Fitting a nanobody to a bacterial HIT domain protein

How does a binder grip a surface that mixes polar backbone groups, greasy side chains and charges? Each needs a different kind of partner, and a polar group buried without one loses its water for nothing in return. That is the problem facing a nanobody (VHH) on this bacterial HIT domain-containing protein, where the site spans a loop and neighboring stretches of helix and strand.

Target sequence: MPISMPSPERCPFCDYLAGLRPYTILEQGDQVAILVTREQRGLGHVLVIPVAHRPTILDVAPEEERHLMNAVRRAARAITAAHDPEGIAVWQNNGVPAHQTVPHVHFHVAGTLPDGGTRWGEVPRLDLDETDGIAKRLSPHV

Starting nanobody: QVQLVESGGGLVQAEGSLRLSCLVSGDYFSYANMGWYRQAPGKQREFVARIFSRVLSSYADSVRGRFTISKDNSKKTLYLQMGSLQPEDTAVYYCRLFAGEDYWGQGTQVTVSS

Folding the sequences together gives this model.
Amino acid sequence: MPISMPSPERCPFCDYLAGLRPYTILEQGDQVAILVTREQRGLGHVLVIPVAHRPTILDVAPEEERHLMNAVRRAARAITAAHDPEGIAVWQNNGVPAHQTVPHVHFHVAGTLPDGGTRWGEVPRLDLDETDGIAKRLSPHV
Amino acid sequence: QVQLVESGGGLVQAEGSLRLSCLVSGDYFSYANMGWYRQAPGKQREFVARIFSRVLSSYADSVRGRFTISKDNSKKTLYLQMGSLQPEDTAVYYCRLFAGEDYWGQGTQVTVSS
């Protein structure tokens, strides 16, 4: 059965990478990019994404797999160096029932909060000056 | 429409410095992918430096530590500060803005004499 997907008119991640909409980008390479999410659920919460538009993990090309995991690991190391969290959470959702809201693969990487875990539910949506500040704190360690 | 106008090129002795400017008219300046490329005679255009995260930047290995990219949003101007210049840096330098499509300036000549 096909995975139930969100269906926006345009993929926001593709627009960010194309420079058509503003966003905080920590890293943009040929294969992968790292975004700083405006909806922070943990310390230094970033999104590791393929540059190519891949709707779910089932659509990721084999040659992209190692670049994605390399970027996830580099993000985790940067969060550790900048924030010294007690844990690192990594998660990735496929389909609306799994809480995927953007139809482009994104691995969440976040340090756990001082009171434990990561935030659930609705979180404040930061402005870009705030996420730029998060990127500046992480960038020496990427 | 987006227009890019480079300036600040010229003749400089080896180990000298220059500051290139790229004035941008039109949309996208504050959030588009922007950078500098260069083309030496008989060679292909090559990447020099870019700003890709509103405030973060990356550099070609050959210029890292010697060149600094920056921008001033109020003046809609992208800069390239070039230090420790060598004859191998001689090229036409182009400003690039990417927002769904590429926009290029006309280029500014940098000549480094030994």

All structures and binding outcomes here are computed from models of the two proteins together, not measured. Residues are numbered sequentially along each chain, without an antibody numbering scheme. Each mutant is built from and compared with the best design so far, called the template.

What does Gly100Asp do in the nanobody's CDR3 loop?

Prediction: Binding is expected to weaken. Gly100 makes a backbone-to-backbone hydrogen bond with target Ala18, whereas the mutant has no reliable placement. Glycine may allow a close approach or backbone shape that a side chain hinders.

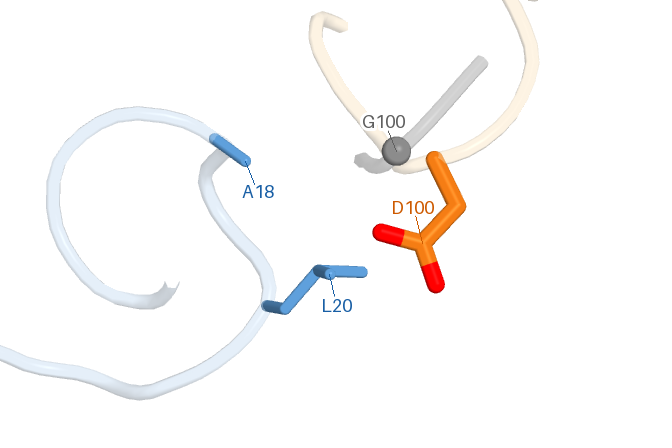
Gly100Asp overlaid on the earlier pose, with the old residue gray, the new one orange, and target Ala18 and Leu20 blue. In every panel, a dashed line is a polar contact in that particular model; the text counts only contacts that most of the models share.

How about Ser53Val in CDR2 together with Phe98Tyr in CDR3?

Prediction: The pair is predicted to bind more weakly. In the template, Ser53 hydrogen bonds to the backbone of target Ile25, and Phe98 rests against target Ala18. Valine lacks serine's hydroxyl, a plausible cost, but the mutant's contacts are uncertain and neither replacement is isolated.

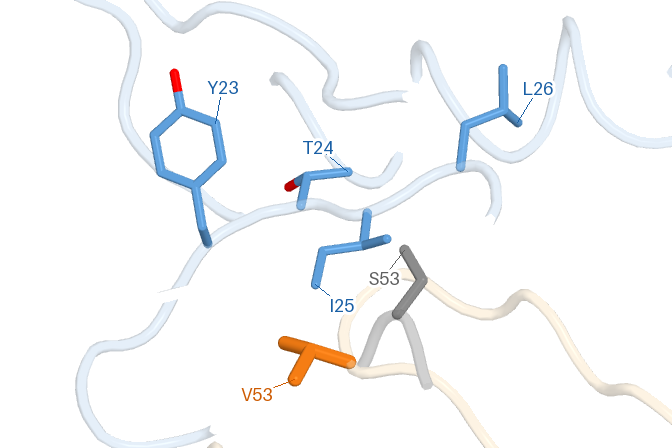
Ser53Val overlaid on the earlier pose, near target Tyr23 through Leu26.

What if position 100 takes a ring, with Gly100His?

Prediction: The modelled interaction gets weaker, and the starting design remains the template. The bond to target Ala18 can no longer be confirmed. Since both aspartate and histidine fall short, the trouble may be having a side chain here at all.

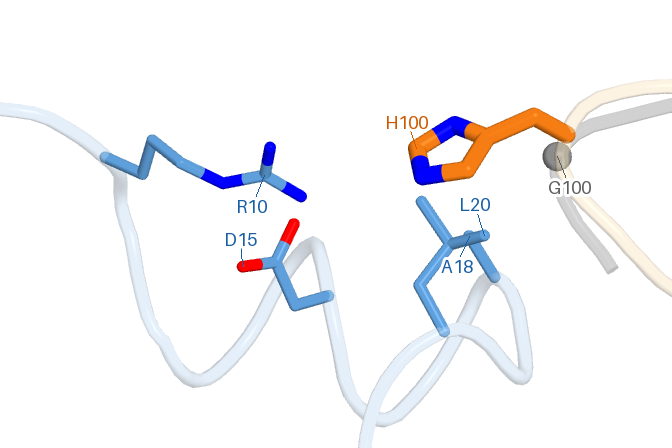
Gly100His overlaid on the earlier pose, near target Arg10, Asp15, Ala18 and Leu20.

What happens when Tyr31Ser removes a ring from CDR1?

Prediction: Predicted binding is stronger, and this mutant becomes the template. Tyr31 lies along the target loop from Gly19 to Pro22. Serine still touches Arg21 and Pro22 there and adds a hydrogen bond to the Gly19 backbone. That bond may outweigh the lost packing, which includes the contact between binder Phe52 and target Ile25.

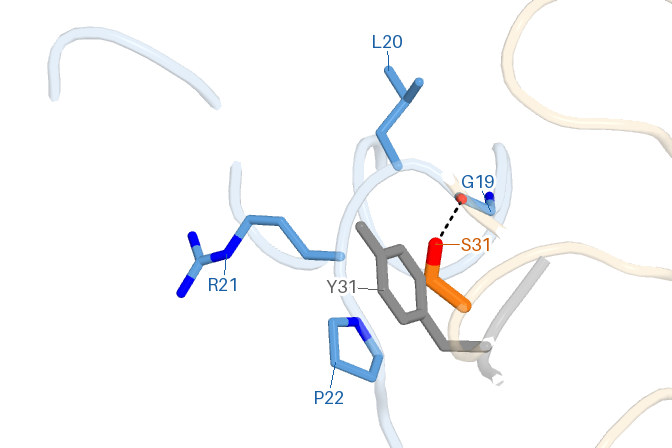
Tyr31Ser beside target Gly19, Leu20, Arg21 and Pro22.

How does CDR3 respond to Ala99Glu?

Prediction: This replacement is expected to hurt badly. Ala99 only grazes target Ala18, Gly19 and Leu20, and the mutant finds no clear docking arrangement. A long, charged side chain probably fits poorly against this uncharged stretch.

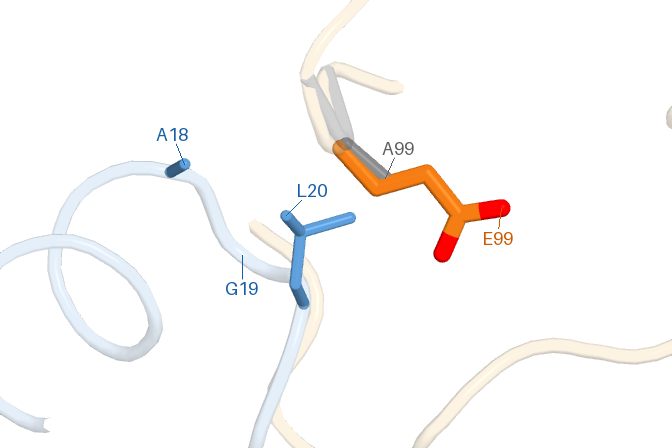
Ala99Glu overlaid on the earlier pose, near target Ala18, Gly19 and Leu20.

What about Ala99Leu combined with Arg54Thr in CDR2?

Prediction: Predicted binding is far weaker, with no dependable pose. Arg54 reaches a target helix, touching Leu128 and forming salt bridges with Asp129 and Asp132. Threonine has neither the reach nor the charge for this, and leucine may crowd position 99. Either could account for the drop.

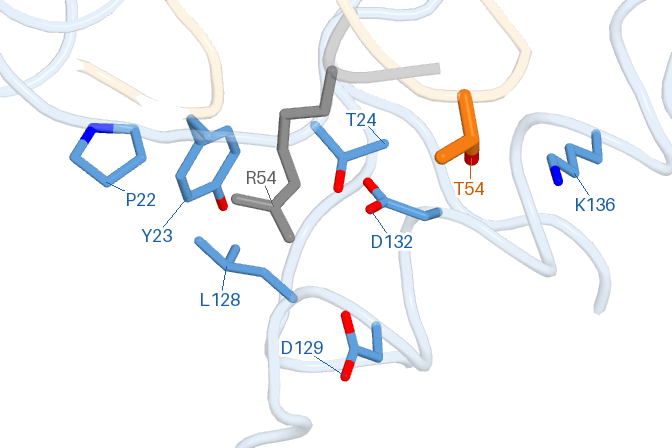
Arg54Thr overlaid on the earlier pose, with target residues including Leu128, Asp129 and Asp132.

What follows from the adjacent CDR2 replacements Val55Glu and Leu56Tyr?

Prediction: The modelled interaction gets much weaker. Val55 sits against target Asp132 and Lys136, and Leu56 against target Leu26 and Ser139. The new contacts are unresolved, though glutamate could be repelled by Asp132 and tyrosine could be too bulky.

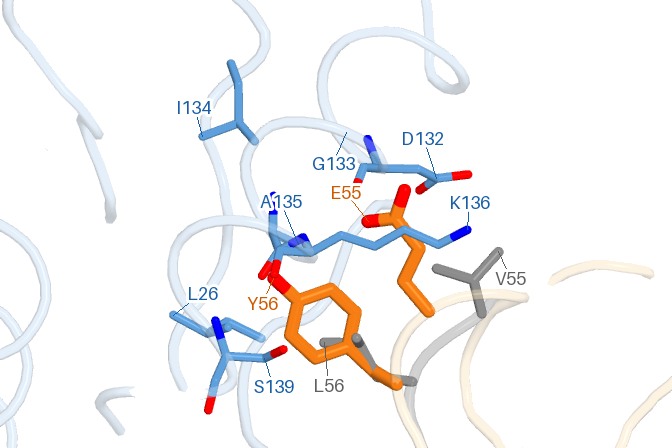
Val55Glu and Leu56Tyr overlaid on the earlier pose, with target residues including Leu26, Asp132, Lys136 and Ser139.

How does a greasier CDR1 fare, with Ser31Ile?

Prediction: The mutant is predicted to bind much more weakly, and its position on the target is uncertain. Ser31 hydrogen bonds to the backbone of target Gly19. Size alone is an unlikely explanation, since the larger tyrosine docks here, so isoleucine's branching or lack of a hydroxyl may matter more.

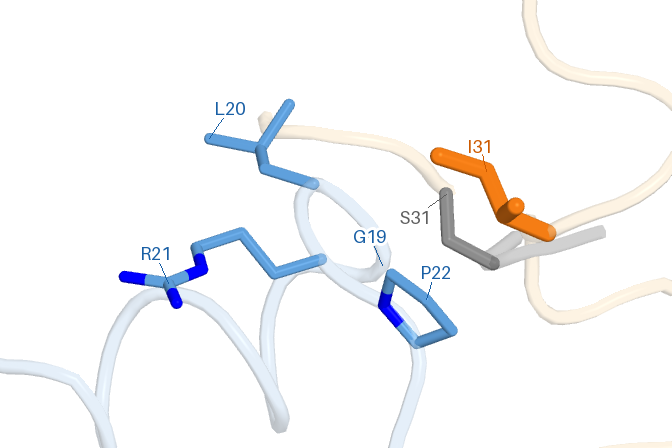
Ser31Ile beside target Gly19 through Pro22.

What does Ala99His bring to CDR3?

Prediction: A large loss of binding is expected. Alanine's light touch on target Ala18 through Leu20 gives way to an unsettled complex. Alongside the glutamate and leucine mutants, this suggests that a residue with little contact can still have little room to grow.

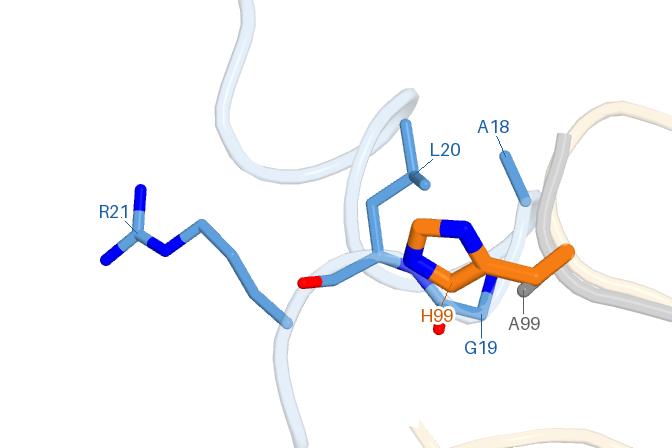
Ala99His overlaid on the earlier pose, near target Ala18 through Arg21.

What if Leu56Gly in CDR2 accompanies Phe98Tyr in CDR3?

Prediction: This mutant is predicted to bind far more tightly, and both replacements enter the template. Position 56 trades its packing against target Leu26 and Ser139 for a backbone-to-backbone hydrogen bond with target Ile25. Binder Ser53 shifts its hydrogen bond from that residue to the backbone of target Tyr23, while binder Phe52 gains contact with target Ile25 and Gln28.

Tyr98 rests on target Ala18 just as phenylalanine does. The contacts suggest that glycine lets CDR2 settle along the target backbone, but neither replacement is tested alone, so the credit cannot be divided.

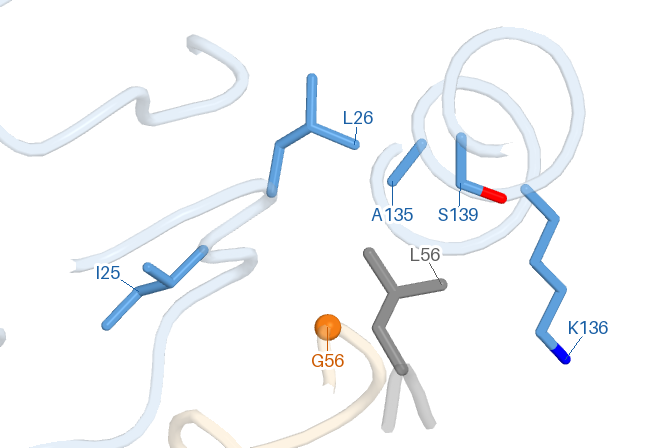
Leu56Gly near target Ile25, Leu26, Ala135, Lys136 and Ser139.

How do Ser31Tyr in CDR1 and Tyr98Asp in CDR3 act together?

Prediction: Computed binding is much weaker, and no convincing pose emerges. The first replacement reverses an earlier gain, removing the serine that bonds to target Gly19. The second swaps the ring covering target Ala18 for a short, charged group. Both plausibly contribute.

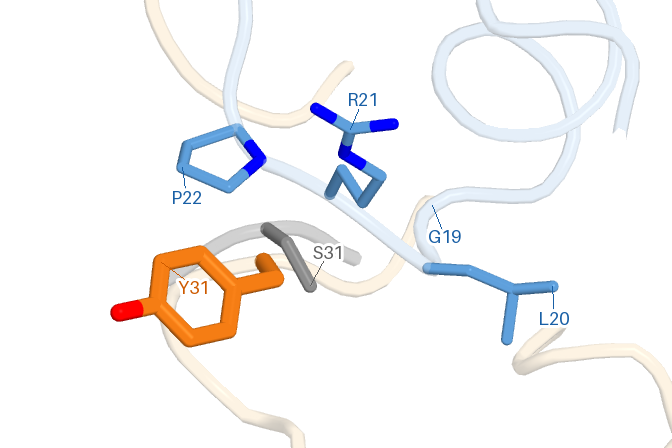
Ser31Tyr beside target Gly19 through Pro22.

What is the effect of Phe52Leu in CDR2?

Prediction: It is expected to hurt greatly. Phe52 spreads across target Ile25, Glu27 and Gln28, while the leucine mutant cannot be placed reliably. Both side chains are hydrophobic, so the ring's broad, flat shape seems to be what counts.

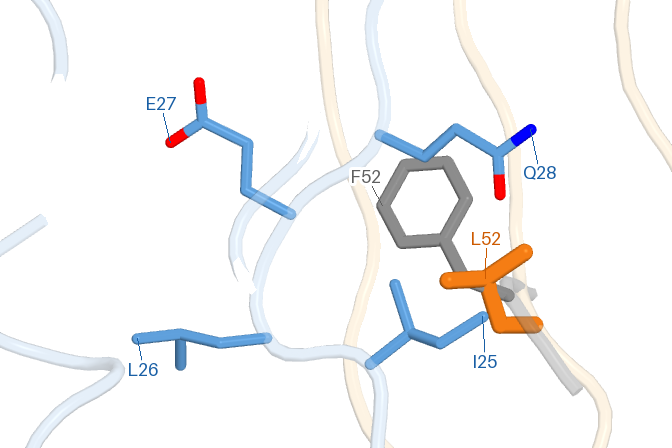
Phe52Leu beside target Ile25 through Gln28.

What difference does one methyl group make in CDR2, with Ser53Thr?

Prediction: The modelled interaction becomes far weaker. Threonine keeps the hydrogen bond to the backbone of target Tyr23 but loses serine's packing against target Ile25. The methyl may disturb a close fit, although this small contact change hardly explains so large an effect.

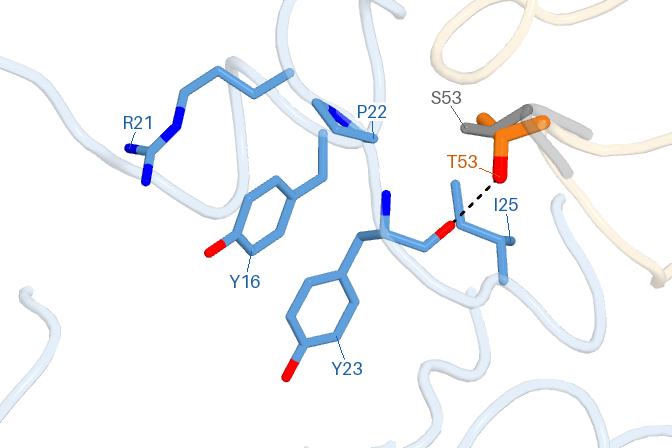
Ser53Thr near target Tyr16, Arg21, Pro22, Tyr23 and Ile25.

What comes of adding a charge to CDR1 with Ser30Asp?

Prediction: The replacement is expected to help, and it joins the template. Both serine and aspartate merely brush target Pro22, so the contacts leave the gain unexplained.

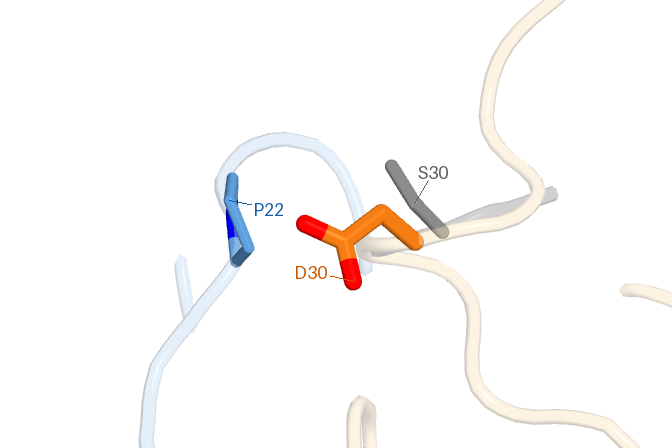
Ser30Asp beside target Pro22.

And Ser31Glu next door, paired with Gly100Val in CDR3?

Prediction: Predicted binding falls sharply, leaving no well-defined complex. Ser31 and Gly100 hydrogen bond to the target backbone at Gly19 and Ala18, respectively. Enlarging both may push the binder away from that stretch, though their separate effects are unknown.

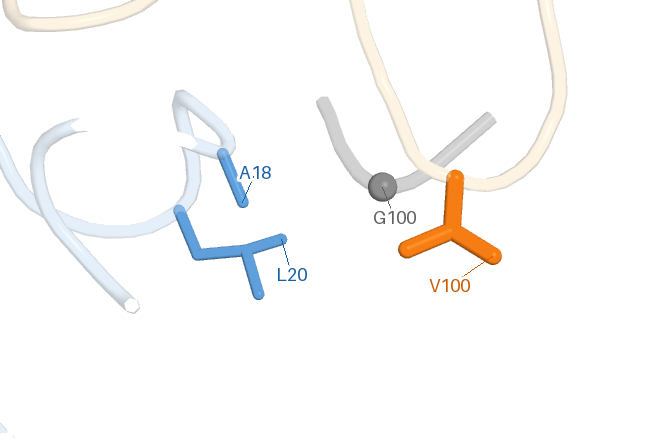
Gly100Val overlaid on the earlier pose, near target Ala18 and Leu20.

How does CDR2 fare with both Phe52Leu and Arg54His?

Prediction: The pair is predicted to bind far more weakly, with uncertain contacts. Arg54 touches target Tyr23 and Leu128 and pairs with target Asp129 and Asp132, a role that the shorter, mostly neutral histidine is unlikely to fill. However, Phe52Leu is already very costly alone, so histidine's share is unclear.

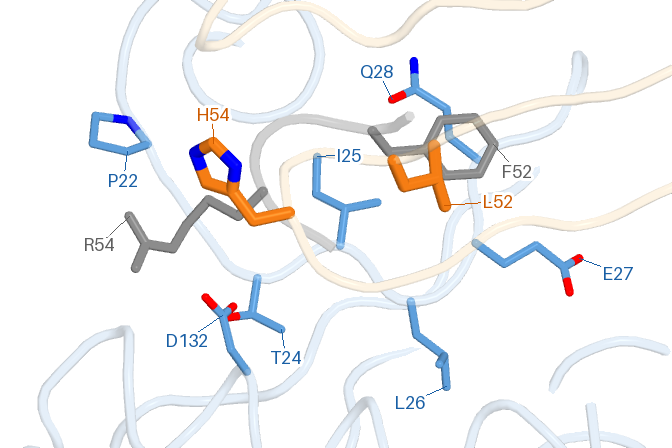
Phe52Leu and Arg54His with target residues including Ile25, Glu27, Gln28 and Asp132.

What do Asn33His in CDR1 and Ser57Met in CDR2 do?

Prediction: The modelled interaction gets stronger, and both replacements are kept. Asn33 hydrogen bonds to the backbone of target Leu17. His33 bonds to the target backbone at Tyr16, Leu17 and Gly19, as well as to target Gln28, and nestles against Leu17 and Gly19. Elsewhere, binder Ser31 gains contact with target Leu20, and binder Phe52 loses target Glu27.

Ser57 skims target Leu26, while Met57 has no consistent partner. Histidine's wider hydrogen bond network is a plausible source of the gain, but no mutant separates the two.

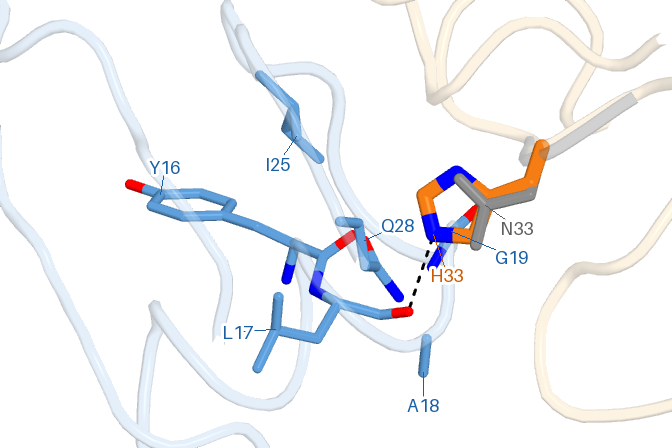
Asn33His among target Tyr16 through Gly19, Ile25 and Gln28.

This mutant is the best design overall and is predicted to bind far more tightly than the starting nanobody, with a confidently modelled interface. It carries Ser30Asp, Tyr31Ser, Asn33His, Leu56Gly, Ser57Met and Phe98Tyr.

Final nanobody: QVQLVESGGGLVQAEGSLRLSCLVSGDYFDSAHMGWYRQAPGKQREFVARIFSRVGMSYADSVRGRFTISKDNSKKTLYLQMGSLQPEDTAVYYCRLYAGEDYWGQGTQVTVSS

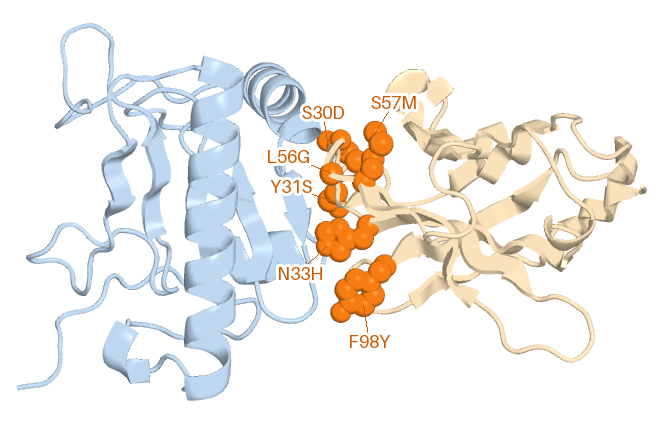
The whole final complex, with the target pale blue, the binder pale orange, and side chains that differ from the start as orange spheres.

What this target wants, according to the predictions, is a binder that hydrogen bonds to its backbone between Tyr16 and Ile25. They favor small polar serines at binder positions 31 and 53, glycines at 56 and 100, and histidine at 33, with the backbone of binder Ala32 adding a bond to target Gly19.

Around that network, they favor an aromatic ring at binder position 52 against target Ile25 and Gln28, another at 98 against target Ala18, and a long positive side chain at 54 for target Asp129 and Asp132, with a compact valine at 55. Aspartate at 30 is expected to help, for unclear reasons. The preferences at 33, 54, 55, 56 and 98 rest on paired replacements and are less certain.

The predictions argue against enlarging binder Ala99 or Gly100, putting branched side chains at 31 or 53, and giving up the ring at 52. Where the binder runs close to this target's backbone, they generally favor a small residue over added bulk.